The target is the PRC barrel domain of ribosome maturation factor RimM from Aliarcobacter butzleri.

Target sequence: KNEFFWFDLISCEVFENNLKLGTVKEIHRYPLNDYLEIITDSELVKKALPKNFLIPHIFDKFILNIDIENKRIDVINSFDI

Starting minibinder: SSSDDDVIFIRFIARMYMTNLLLEMIKKGKDDEIVEILEELMMKDIFKDIEETIKKLEEVLEKLGDDEPEVKKMVKNLIDMLKKLQNN

A model of the two together, with the target as the first chain:
């Protein structure tokens, strides 16, 4: 059940307010929350941002929308951009 | 003003490094106590009470062993970024 869902998330592009933050590499399942591991977009890495980071998989708090068919995830409350 | 732009940029960097720190701790399979502190911080608006956030990160710094010099550096850099936000 959850395997089908988070398996579909791999390789989705992640945006906040139309700025590409990166691409989903993996989902980490932890007791309190699941987390999306993001490979940081190369343009952000050029600005000395870390090469990867996490977004908590929590709808309405950090995840605004997931569109599997277009491989796009929109996030909120992460970077305020 | 340019000081407002600096605040926005520092918040962006600090948030991303906070989540990167949690990722590094998860990947290392280390100290559940540290991970719990970082998870708690992730659930809050870390900029609403920056002093409390710094206090929690100082607790993380104390709990890290000498075997994690790169992680200690990450935590110190994050604390420094948050202190800059306090001065605004």
């Amino acid at each position: 059940k959850n395997e089908f869902f988070w398996f579909d998330l791999i390789s989705c592009e992640v945006f906040e307010n139309n700025l590409k933050l990166g691409t989903v590499k993996e989902i980490h399942r932890y007791p309190l929350n699941d987390y999306l591991e993001i490979i940081t977009d190369s343009e952000l890495v050029k600005k000395a941002l870390p090469k990867n980071f996490l977004i908590p998989h929590i709808f309405d708090k950090f995840i605004l929308n997931i569109d599997i068919e277009n491989k796009r995830i929109d996030v909120i409350n992460s970077f305020d951009i | 003003s340019s000081s407002d732009d600096d605040v926005i940029f520092i918040r962006f960097i600090a948030r991303m490094y906070m989540t990167n720190l949690l990722l590094e701790m998860i990947k290392k399979g280390k100290d559940d106590e540290i991970v719990e502190i970082l998870e708690e911080l992730m659930m809050k608006d870390i900029f609403k009470d920056i002093e409390e956030t710094i206090k929690k990160l100082e607790e993380v710094l104390e709990k890290l062993g000498d075997d994690e010099p790169e992680v200690k550096k990450m935590v110190k850099n994050l604390i420094d970024m948050l202190k800059k936000l306090q001065n605004n």

All structures and outcomes here are computational predictions, with no laboratory measurement behind them.

Trial 1 computes Phe12Pro/Glu24Met against the starting design, the first baseline; the prediction is negative for binding. In the binder's first helix, Phe12 lies against target Leu44, Leu49, Phe79 and Ile81, while proline reaches only Phe79. Binder Glu24 only grazes target Asn52, and methionine finds no lasting partner. Lost hydrophobic contact and proline's tendency to break helices are the likely costs, though neither mutation is tested alone. Both are dropped.

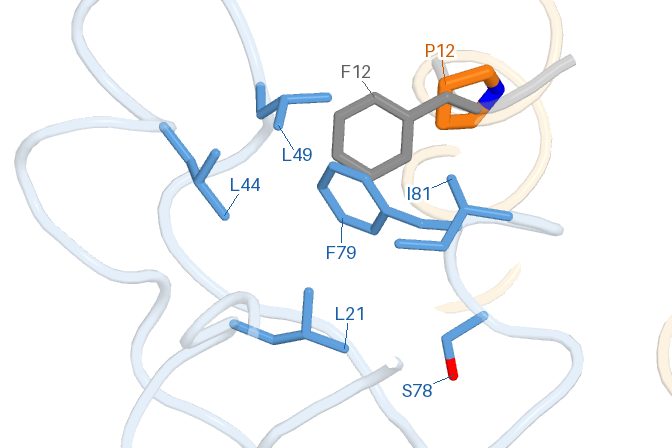
Phe12Pro near target Leu44, Leu49, Phe79 and Ile81, with the old side chain gray, the new one orange and target residues blue. Here and below, any dashes link polar atoms that lie close in one sampled model; the description keeps to bonds found in a majority of the models.

In trial 2, with Thr19Ser present, the binder's hold on the target is predicted to tighten. Either residue at this first-helix position hydrogen bonds to the backbone of target Leu54, in a strand, but serine gives up threonine's packing against that residue. Removing a methyl group may let the helix sit more comfortably against the strand. Ser19 joins the baseline.

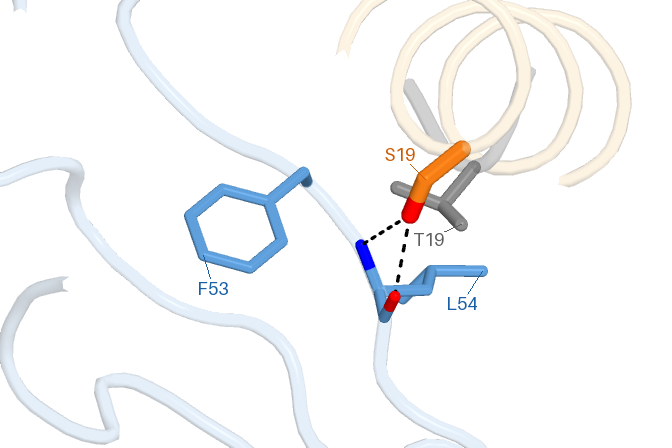
Thr19Ser beside target Phe53 and Leu54.

In trial 3, Phe12Tyr renders the binder less potent in modelled binding. Tyrosine keeps target Phe79 and gains a hydrogen bond to Glu16, but loses Leu21, Leu44, Leu49 and Ile81. Its hydroxyl probably suits this greasy patch poorly, and the new bond does not appear to repay the lost packing. The baseline keeps Phe12.

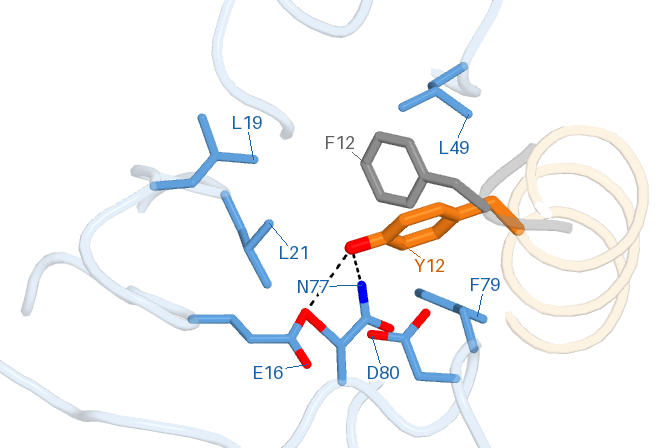
Phe12Tyr among target Glu16, Leu21, Leu49 and Phe79.

Trial 4 compares Leu23Met/Met43Glu with the baseline; the computed outcome is positive for binding. In the first helix, Met23 retains leucine's contacts with target Glu37, Asn52, Phe53 and Leu54 but lets go of His28. In the second, Glu43 exchanges packing against target Pro56, Ile58 and Phe62 for a hydrogen bond and contact with Asn33, while its backbone bond to Lys61 persists. Either methionine's flexibility or the new polar partnership could help, and their effects cannot be separated. Both carry forward.

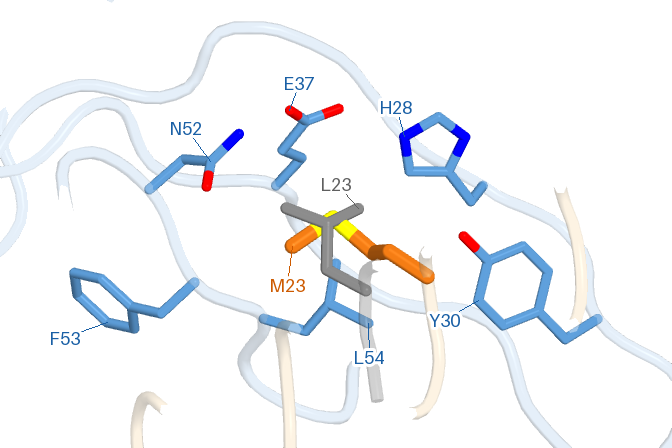
Leu23Met with target His28, Glu37, Asn52, Phe53 and Leu54.

In trial 5, provided Phe12Met is present, the binder's grip is expected to tighten. In this baseline, Phe12 touches target Leu49 and Phe79; methionine keeps both and also reaches Leu44. A flexible nonpolar chain may follow the shape of this patch better than a rigid ring. Met12 enters the baseline.

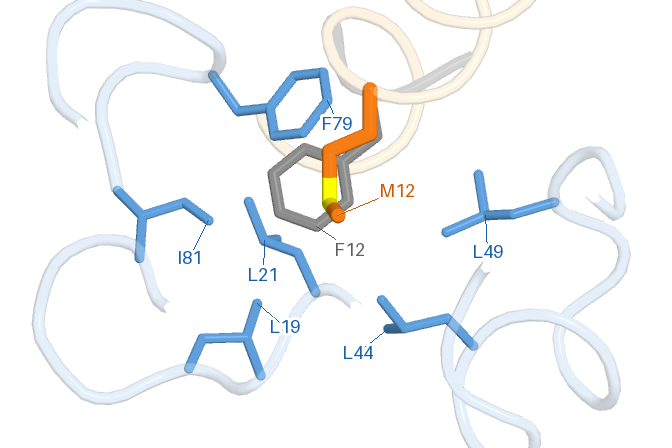
Phe12Met among target Leu44, Leu49, Phe79 and Ile81.

In trial 6, Met16Tyr makes predicted binding far weaker. Binder Met16, in the first helix, nestles among target Leu49, Pro50, Phe53 and Phe79, whereas tyrosine meets only Pro50 and Asn52. Binder Ile13 and Leu22 also lose contacts, and Asn20 loses its bond to the backbone of target Asn52. The ring probably cannot fit methionine's space and disturbs the helix's seating. Met16 stays.

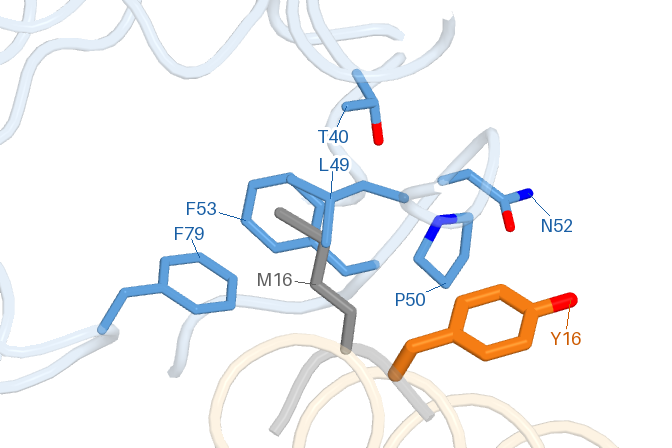
Met16Tyr near target Leu49, Pro50, Asn52, Phe53 and Phe79.

Trial 7 computes Met23Trp against the baseline; the prediction is strongly negative for binding. Tryptophan still touches target Glu37 and Leu54 but trades Phe53 for Asn52. Elsewhere, binder Leu22 parts from target Leu54, and binder Val35 from target Pro31, suggesting that the bulky ring pushes neighbouring surfaces apart. Met23 stays.

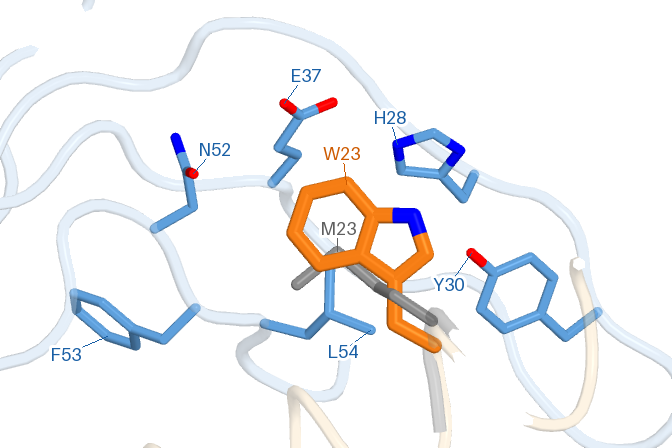
Met23Trp beside target Glu37, Asn52, Phe53 and Leu54.

In trial 8, with Phe47Asn in place, the binder's hold is predicted to stay about the same. This binder loop residue only brushes target Ser78 as phenylalanine and Asp80 as asparagine. Its place at the rim may explain why such different chemistry matters so little. The mutation is not kept.

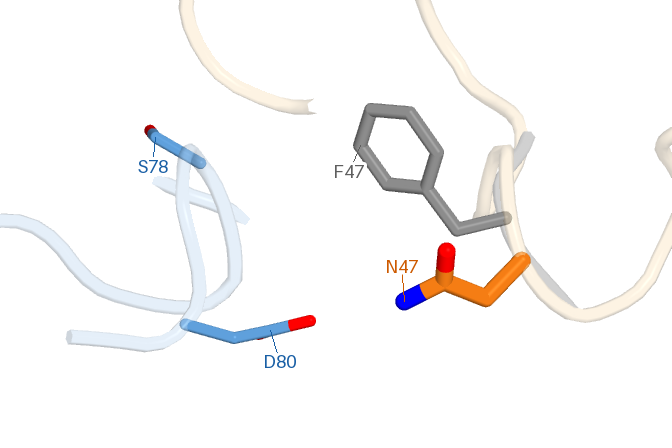
Phe47Asn near target Ser78 and Asp80.

In trial 9, Met42Val leaves the binder with lower predicted affinity. From the second helix, Met42 spans target Tyr35, Leu54 and Pro56, while valine touches only Pro56. The branched side chain seems too short to cover this surface, and it is also generally less favorable in a helix. The baseline retains Met42.

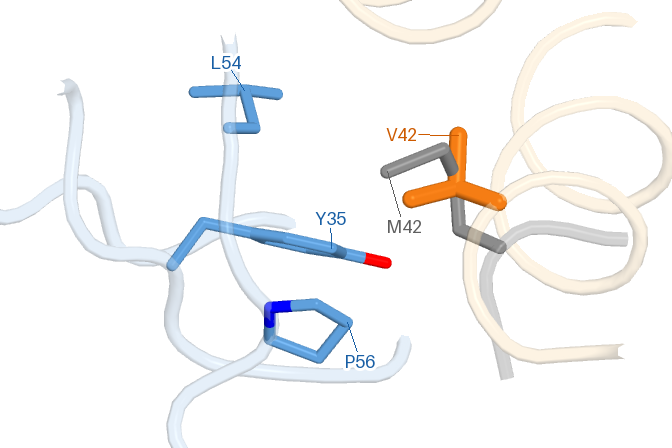
Met42Val with target Tyr35, Leu54 and Pro56.

Trial 10 sets Ser19Val against the baseline; the computed outcome is strongly negative for binding. Serine fits against target Phe53 and Leu54 and hydrogen bonds to the Leu54 backbone. With valine, the binder cannot be placed reliably, so there are no new contacts to read. Valine lacks the hydroxyl and adds bulk, either of which could upset this close approach. Ser19 stays.

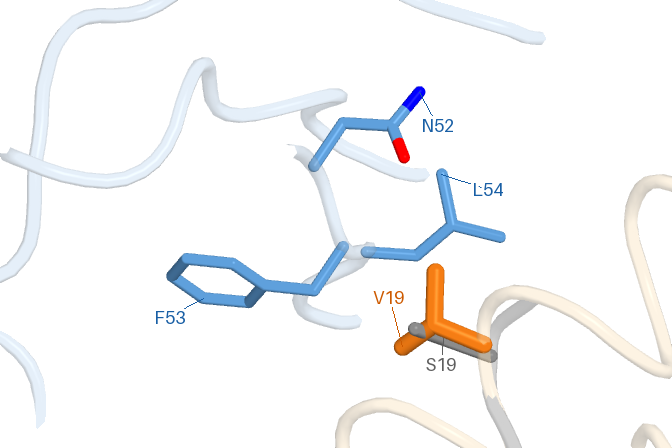
Ser19Val, overlaid on the earlier design's pose, beside target Asn52, Phe53 and Leu54.

In trial 11, with Ser19Trp present, the binder's hold is expected to loosen greatly. No trustworthy bound arrangement emerges. A large ring presumably has no room where serine meets target Phe53 and Leu54, and the hydroxyl that bonds to the strand is gone. The baseline is unchanged.

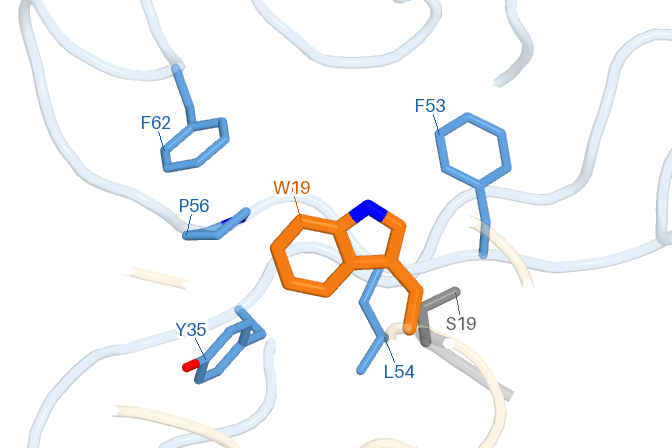
Ser19Trp with target Tyr35, Phe53, Leu54, Pro56 and Phe62.

In trial 12, Arg15Trp renders the binder more potent in modelled binding. Arginine at this first-helix position rests against target Phe62, Ser78 and Phe79. Tryptophan keeps both phenylalanines, exchanges Ser78 for Pro56 and adds a hydrogen bond to the target's Leu54 backbone. The indole plausibly suits a site with both nonpolar surface and an available backbone acceptor. The gain comes despite losses elsewhere, including a salt bridge from binder Arg11 to target Asp80. Trp15 joins the baseline.

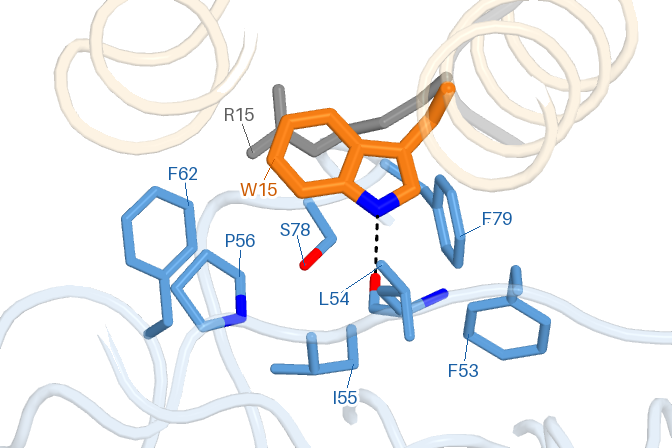
Arg15Trp among target Leu54, Pro56, Phe62, Ser78 and Phe79.

Trial 13 computes Phe9Leu/Glu36Ile against the baseline; the prediction is roughly flat for binding. In the first helix, Leu9 keeps target Leu49 but loses Lys47. In the second, Ile36 touches target Leu32 just as glutamate does. Both positions may be tolerant, although opposing effects could also cancel. Neither mutation is kept.

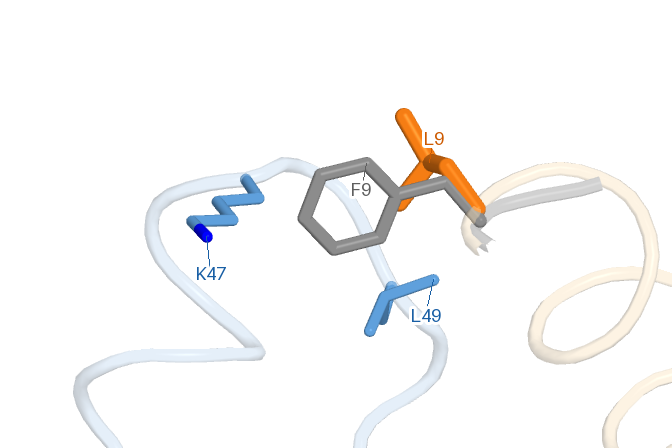
Phe9Leu beside target Lys47 and Leu49.

In trial 14, with Ser19Trp now added to the baseline carrying Trp15, the predicted hold loosens sharply. Serine's fit against target Phe53 and Leu54 again gives way to a complex that cannot be modelled with confidence. The bond from binder Trp15 to the same strand apparently cannot compensate. Ser19 remains.

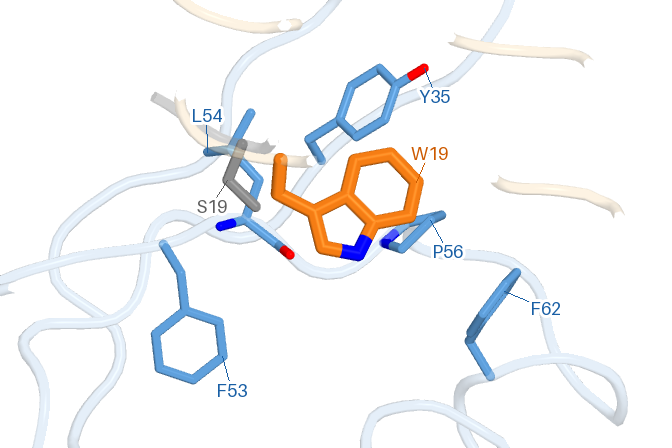
Ser19Trp near target Tyr35, Phe53, Leu54, Pro56 and Phe62.

In trial 15, Asn20Thr/Glu39Tyr makes the binder far less potent in predicted binding. Asn20, in the first helix, hydrogen bonds to the backbone and side chain of target Asn52, whereas threonine only skims Pro50 and Asn52. Glu39, in the second helix, bonds to target Tyr35 and the backbones of Leu32 and Asn33. Tyrosine loses those bonds and the Leu32 contact, keeping only the packing against Tyr30 and Tyr35. A new bond from binder Glu43 to target Tyr35 seems insufficient to replace these polar anchors, though each mutation's share of the loss is unknown. Both are dropped.

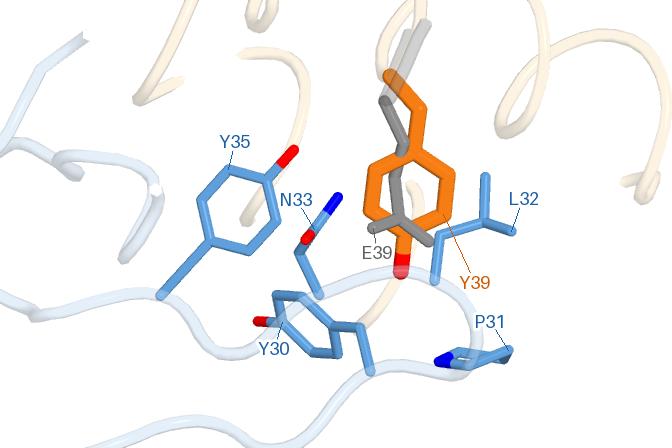
Glu39Tyr with target Tyr30, Leu32, Asn33 and Tyr35.

Trial 16 compares Ser19Tyr/Met23Gln with the baseline; the computed outcome is strongly negative for binding. In the baseline, Ser19 bonds to the target strand and Met23 lies against target Glu37 and Leu54; the variant has no dependable placement to compare. Crowding at position 19 would agree with the valine and tryptophan results, but the more polar Gln23 may contribute. Neither is kept.

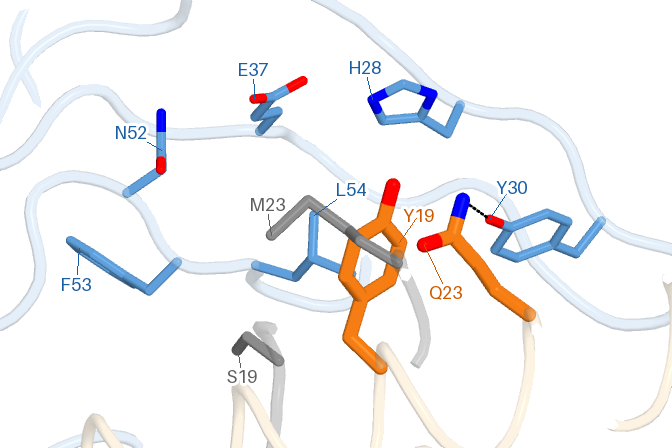
Ser19Tyr/Met23Gln near target Glu37, Asn52, Phe53 and Leu54.

The best design overall is the baseline from trial 12, which carries Phe12Met/Arg15Trp/Thr19Ser/Leu23Met/Met43Glu. It is predicted to bind far better than the starting design, and its interface is modelled with confidence.

Final sequence: SSSDDDVIFIRMIAWMYMSNLLMEMIKKGKDDEIVEILEELMEKDIFKDIEETIKKLEEVLEKLGDDEPEVKKMVKNLIDMLKKLQNN

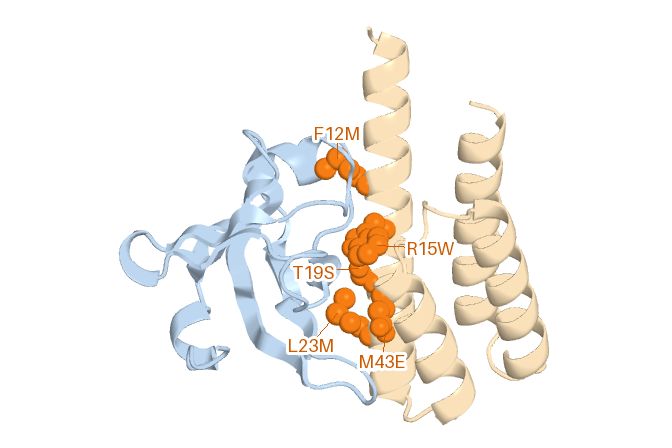
The whole final complex, with the target pale blue, the binder pale orange and side chains that differ from the start as orange spheres.

The predictions favor a binder that lays one helix along the target strand from Asn52 to Pro56 and hydrogen bonds to its backbone, here through binder Trp15, Ser19 and Asn20. Position 15 benefits from tryptophan, which also covers target Pro56, Phe62 and Phe79. Position 19 does best with a small, hydroxyl-bearing side chain, serine ahead of threonine. Around these anchors, flexible nonpolar residues are favored: methionine at binder positions 12 and 16 for the patch around target Leu49, and at 23 and 42 near target Leu54. On the second helix, the favored design uses Glu39 and Glu43 to hydrogen bond around target Asn33, although the evidence for these and for Asn20 comes from paired mutations. Binder positions 9, 36 and 47 look more forgiving.

The predictions argue most strongly against valine or aromatic residues at binder position 19, tyrosine at 16, tryptophan at 23, and giving up the hydrogen bonds of Asn20 and Glu39 together. They also disfavor tyrosine and probably proline at 12, and shortening Met42 to valine.